Designing a minibinder against a RimJ/RimL family N-acetyltransferase

A tyrosine sits on a loop of our target, its broad ring offering a surface for a binder to lean against. The target is a protein N-acetyltransferase of the RimJ/RimL family from Amphibacillus, and we begin with a 65-residue, three-helix minibinder.

Target: MIKLEYFNESDFPQFIKWCEQMTEAELFQWAGSELVHPIHYEKLKAYIEGANSAYSERYIYRVVDLKLNKVIGHLQLAAVNHSQSNARISRVLIADKSLRGKGYGQQIILRACRIIFDQFGLHRASLGVFDFNVSAVKCYEKIGFKQEGLLREARKVGDVYWNLYEMGMLEHEWMSIKSSWEDTVK

Starting binder: MKFKFNLDNGDNLNDISEALKEIFGLTEEEVFKLFKEFRRKYKSKEEYRKFIKMLKELLKEALRR

Structure prediction before any mutation:
Amino acid sequence: MIKLEYFNESDFPQFIKWCEQMTEAELFQWAGSELVHPIHYEKLKAYIEGANSAYSERYIYRVVDLKLNKVIGHLQLAAVNHSQSNARISRVLIADKSLRGKGYGQQIILRACRIIFDQFGLHRASLGVFDFNVSAVKCYEKIGFKQEGLLREARKVGDVYWNLYEMGMLEHEWMSIKSSWEDTVK
Amino acid sequence: MKFKFNLDNGDNLNDISEALKEIFGLTEEEVFKLFKEFRRKYKSKEEYRKFIKMLKELLKEALRR
């Protein structure tokens, strides 16, 4: 079971340590072009600037494992567009590779949906996932996200180009399925 | 129950949510419904932020009893 808490300066040392253990490609896979090596305090201060106010366009979270009382990951609700009633789930990270494949990614996305749809009352949630991340694609489809397109070669990473699936969910779709996930997000 | 919130920590919706649960015994679902209602009622950024600030101050006062 997890909780989302706002990411702040006290998280920077651990976050920097996580990023330092990643190659440029590994970092880009979840962080995109916003956070690139080197990751240091001033870059992270700029990253969190203007986030997490009550009516922000960006919300940045640390992921806390409630059983271990330990920060295990990261998440951003990006491009929160209040007037167009949509938001993007991005920068999903489970830092400890030994914790992957254990349902944490699903819990993160479900809690993000609760914030977007049940707290903010927005109409639409979206996310991008690289086509080679088959497990994440399957996870998001199982939650109820629908594939809306494949952006061919949309991201340059080193000397190669990656394909990005765009996936989305509407508020009424969330409302029809959220009770089935109640036990999972407890 | 121990308080897992700090109302002096900016205009933090998570801390306000925990305070509402502790002070008024609301479920997380009820708190989310309230915030959804607040977003509907106070549609401009300025109005919503002003309301959230006022709500935070009222909760602080309730805790001082």

That tyrosine is Tyr55. The site also includes its neighbor Ala54, a strand bearing Tyr6, and a helical stretch from Arg114 to Phe120. Every structure and outcome here is computed, and nothing has been measured at the bench. Each candidate edits the current lead, initially the starting binder.

Candidate 1. With L13P+E29Q, predicted binding is weaker. In the lead, binder Leu13 rests against target Ala54, while binder Glu29 lies near the like charge of target Asp118. The candidate has no reliable pose. Proline may disturb helix 1 and outweigh any relief from removing that charge, but we cannot separate the edits.

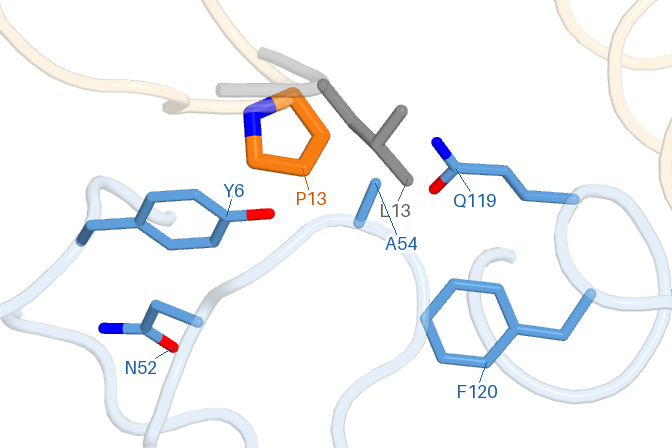
L13P laid onto the earlier pose near target Ala54 and Phe120, with the old side chain gray, the new one orange and target residues blue. Each close-up shows one of several predicted models, with close polar atoms joined by dashes; the description keeps to bonds found in a majority of the models.

Candidate 2. R39F is computed to be favorable. Arg39, in binder helix 2, hydrogen-bonds to target His82 and touches Phe120. Phenylalanine gives up the hydrogen bond and lies against both rings, suggesting that this patch suits an aromatic partner. Although binder Phe35 loses contact with target Gln119, this becomes the current lead.

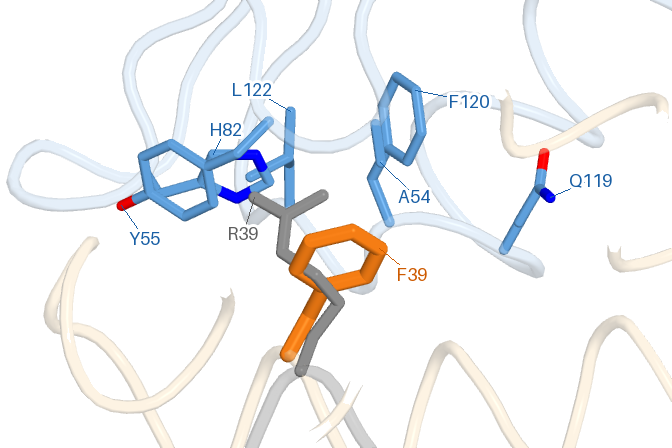
R39F beside target Tyr55, His82 and Phe120.

Candidate 3. F32Y+K43E is a much poorer predicted binder. The lead's Phe32 nestles among target Arg114, Ile115, Asp118 and Gln119, and the backbone of its loop residue Lys43 hydrogen-bonds to Tyr55. The added hydroxyl may fit badly, or the charge reversal may unsettle the loop; the modelled complex is too uncertain to tell.

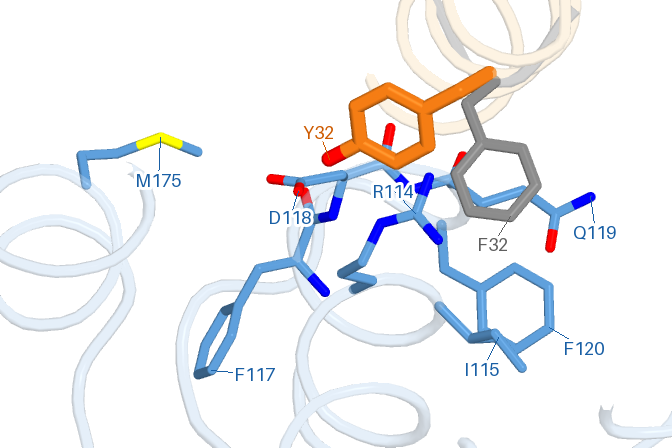
F32Y laid onto the earlier pose, near target Arg114, Ile115, Asp118 and Gln119.

Candidate 4. L13V+K43R is expected to reduce affinity. The binder positions that meet target Ala54 and Tyr55 both change, and no dependable pose emerges. Arginine keeps the charge, whereas valine is shorter than leucine and less comfortable in a helix, making it a plausible but unproven cause.

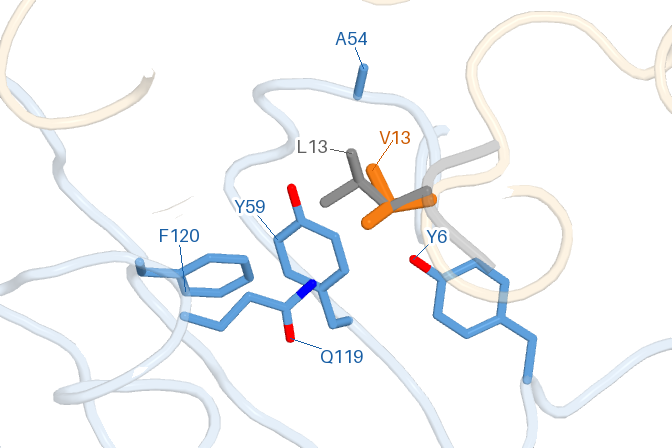
L13V with target Tyr6, Ala54, Tyr59 and Phe120.

Candidate 5. Predicted binding is far weaker with L13Q+Y48E. Binder Leu13 touches target Ala54, and Tyr48, in helix 3, covers Ala54 and Tyr55. Making both strongly polar probably strips nonpolar cover from this loop, though the candidate cannot be placed with confidence.

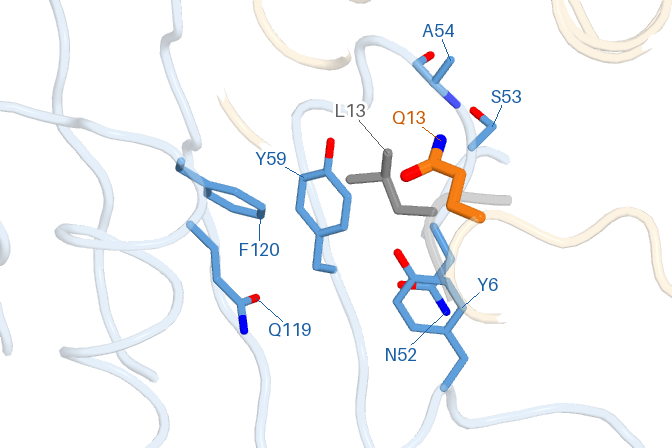
L13Q near target Ala54, Tyr59 and Phe120.

Candidate 6. N14Q+S44T is a better predicted binder. In helix 1, Asn14 simply touches target Tyr6; the longer glutamine keeps that contact and adds a hydrogen bond to the Tyr6 backbone. Binder position 44 only grazes Tyr55 before and after, and Phe35 regains target Gln119. Glutamine's reach is the likelier explanation, though it is not tested alone. Both edits carry forward.

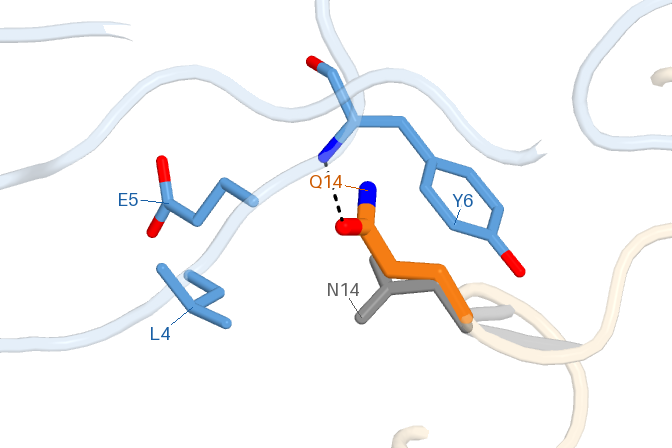
N14Q beside target Leu4, Glu5 and Tyr6.

Candidate 7. E29D+R49E is expected to enhance affinity. In the current lead, Glu29 forms a salt bridge with target Arg114, and the shorter aspartate preserves it. In binder helix 3, Arg49 has no lasting target contact, while glutamate just brushes Tyr55. These small differences do not clearly explain the gain. Both edits join the lead.

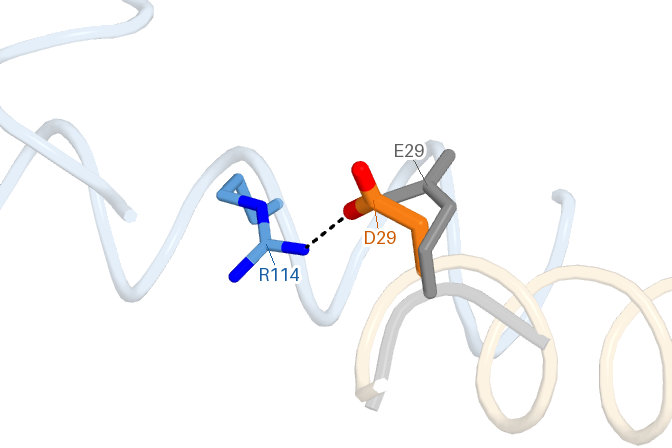
E29D with target Arg114.

Candidate 8. F32D+K33R is computed to be unfavorable. Binder Asp32 forms a salt bridge with target Arg114 and a hydrogen bond to Gln119, but loses the phenylalanine's contact with Ile115 and puts a negative charge beside Asp118. Binder position 33 stays at the fringe of Asp118. The polar bonds seemingly fail to repay the loss of a nonpolar ring.

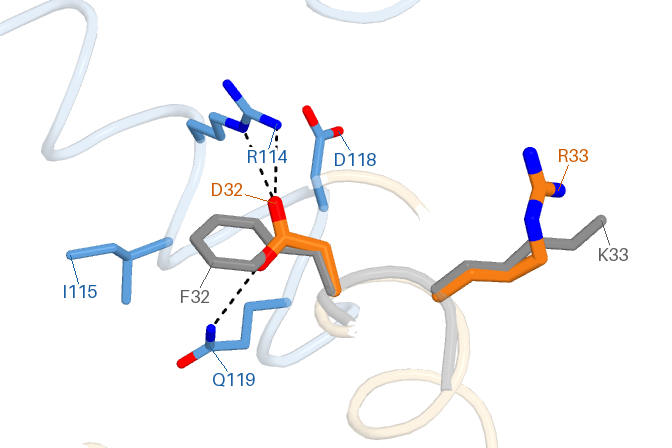
F32D and K33R with target Arg114, Ile115, Asp118 and Gln119.

Candidate 9. Y48S leaves predicted binding about the same. Serine still touches target Tyr55 but no longer reaches Ala54. Elsewhere, binder Leu13 gains target Phe120, and binder Phe39 loses the Tyr55 contact it has in the lead. These shifts may offset one another, and the large ring at 48 appears dispensable. The lead keeps its tyrosine.

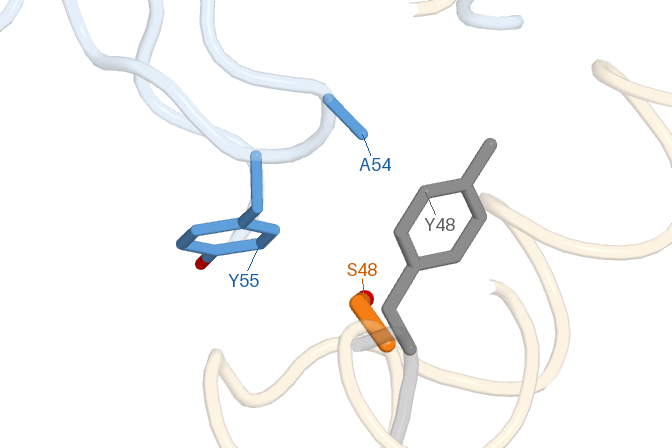
Y48S beside target Ala54 and Tyr55.

Candidate 10. L13Q+K45R is expected to reduce affinity sharply. Binder Gln13 keeps leucine's contact with target Ala54 and adds hydrogen bonds to its backbone and to Tyr59. Arg45, in helix 3, lies against Tyr55 as lysine does and also bonds to its backbone. Binder Asp11 gains target Ser53, while Phe39 loses Tyr55. The contacts hardly explain such a drop, though polar groups may pay more to shed water here than their bonds return.

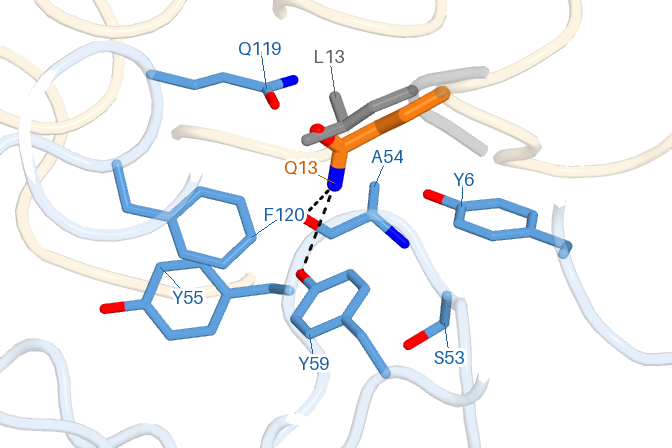
L13Q among target Ala54, Tyr59 and Phe120.

Candidate 11. K45Y+I52V is computed to be strongly unfavorable. In the lead's helix 3, Lys45 lies along target Tyr55 and Ile52 meets Ala54. A rigid ring replaces the flexible chain, and valine trims the isoleucine. Either could spoil the fit to the loop, but no trustworthy pose is available to check.

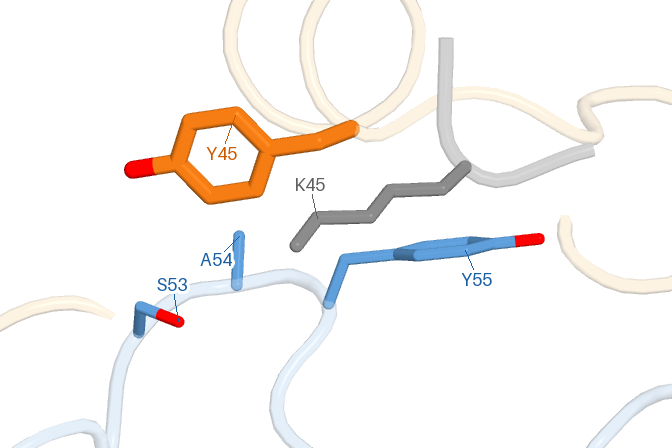
K45Y near target Ser53, Ala54 and Tyr55.

Candidate 12. For K33H+K43Y, predicted binding is weaker. Binder position 33 still only skims target Asp118. Lys43 has no persistent target contact in this lead, and tyrosine restores the backbone hydrogen bond to Tyr55. Binder Asp11 gains contact with target Ala54, but Phe39 again loses Tyr55. That loss also occurs with the neutral Y48S, so it is an incomplete explanation.

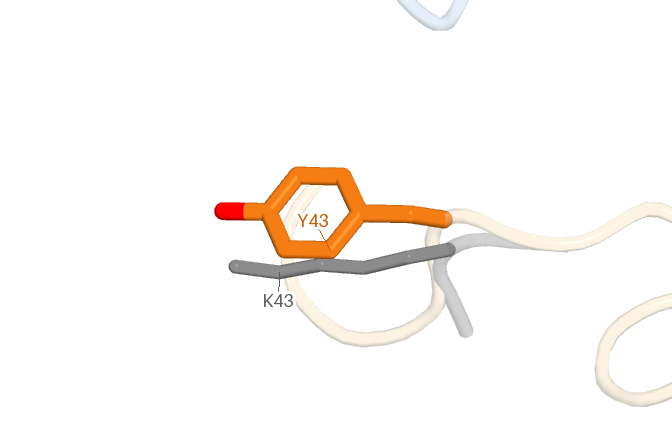
K43Y, with no target residue close enough to be drawn.

Candidate 13. K36F+F39W is a far poorer predicted binder. The lead's Lys36 touches target Asp118 and Gly121, forms a salt bridge with Glu171, and bonds backbone to backbone with Gln119. Its Phe39 sits among Tyr55, His82 and Phe120. Phenylalanine cannot make the salt bridge, and tryptophan may be too bulky, but the candidate's placement is too doubtful to apportion blame.

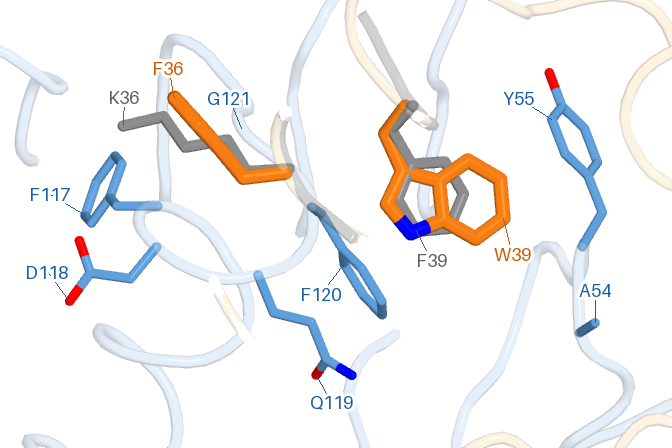
K36F and F39W laid onto the earlier pose, near target Tyr55, Asp118, Gln119, Phe120 and Gly121.

Candidate 14. With L13M+L58F, predicted binding is stronger. Where binder Leu13 touches target Ala54, methionine instead reaches Tyr59 and Phe120, and its flexible, nonpolar chain plausibly suits those rings. Binder Glu49 also settles against Tyr55. Position 58, in helix 3, has no regular target contact either way, though it could contribute through the fold. This is the new lead.

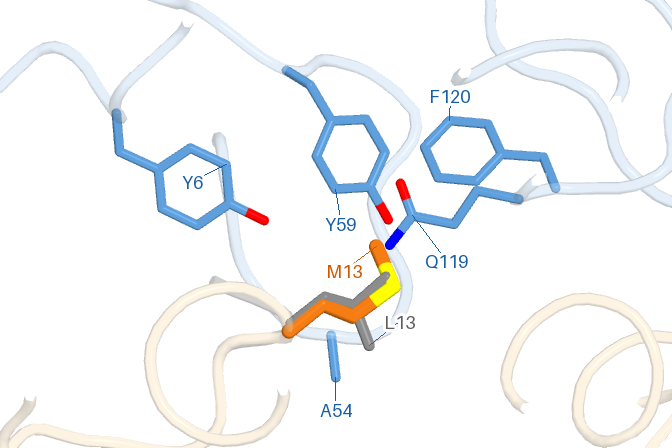
L13M with target Ala54, Tyr59 and Phe120.

Candidate 15. R40K is computed to be roughly neutral. Neither side chain at this position in binder helix 2 engages the target consistently, and the positive charge is conserved, so little change makes sense. The lead stands.

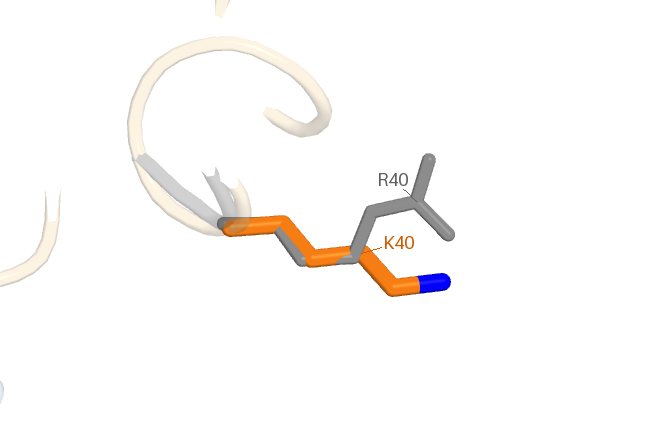
R40K, with no target residue near enough to show.

Candidate 16. N6D+R65Q is expected to leave affinity essentially unchanged. These loop positions, near opposite ends of the binder, make no sustained target contact before or after. The shift toward negative charge seems to matter little there, and the edits are not kept.

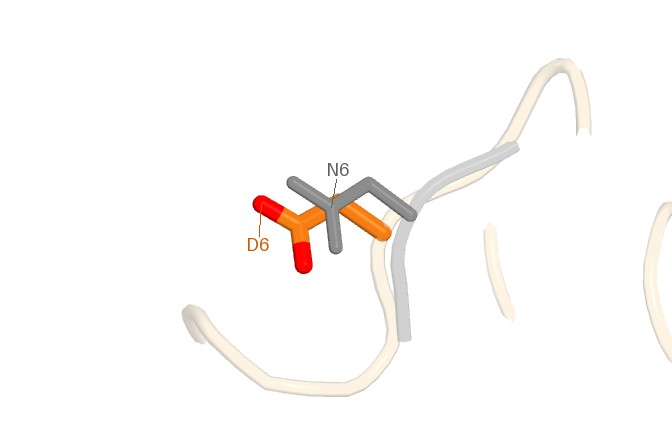
N6D, with no target residue within drawing range.

Candidate 17. Predicted binding is much weaker with A19G+L34F. Neither binder position holds a target contact before or after, so the interface offers no direct explanation. Glycine may loosen helix 1, or phenylalanine in helix 2 may crowd the bundle.

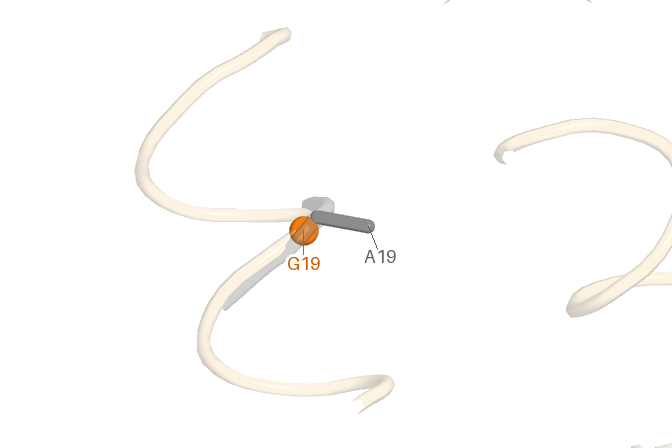
A19G, with no target residue close enough to appear.

The best design overall is candidate 14, which carries L13M+N14Q+E29D+R39F+S44T+R49E+L58F. It is a far better predicted binder than the start, with a confidently modelled interface.

Final binder: MKFKFNLDNGDNMQDISEALKEIFGLTEDEVFKLFKEFFRKYKTKEEYEKFIKMLKEFLKEALRR

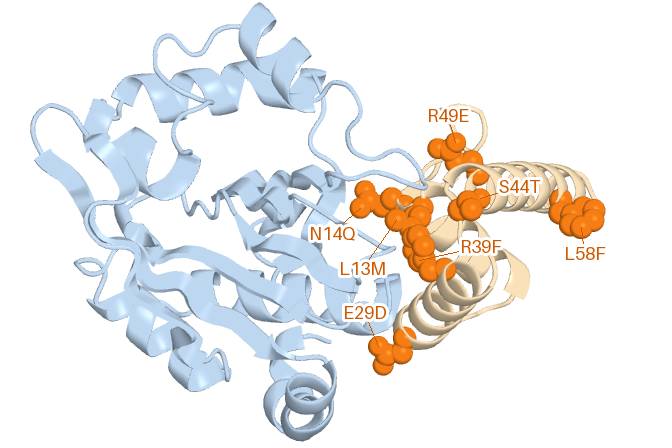
The whole final complex, with the target pale blue, the binder pale orange and side chains that differ from the start as orange spheres.

So what does this target want? The predictions favor nonpolar side chains against its rings: phenylalanine at binder position 39 for Tyr55, His82 and Phe120, and methionine at 13 for Tyr59 and Phe120. Of the edits kept, only R39F is tested alone. Along the target's helix, they favor binder Phe32 against Ile115 and its neighbors, acids at 28 and 29 for Arg114, and Lys36 for Glu171. Glutamine at binder position 14 reaches the backbone of target Leu4 and Tyr6. Binder Lys45, Glu49 and Ile52 cover the target's Ala54 and Tyr55 loop, while position 48 tolerates serine.

The evidence on what to avoid comes from paired edits, so it is tentative. The predictions disfavor proline, valine or glutamine at binder position 13, tyrosine or aspartate at 32, replacing the lysines at 43 or 45, and adding bulky rings at 36 and 39 together. They also caution against changes that may destabilize the helical bundle, and against assuming that extra hydrogen bonds make up for lost nonpolar contact.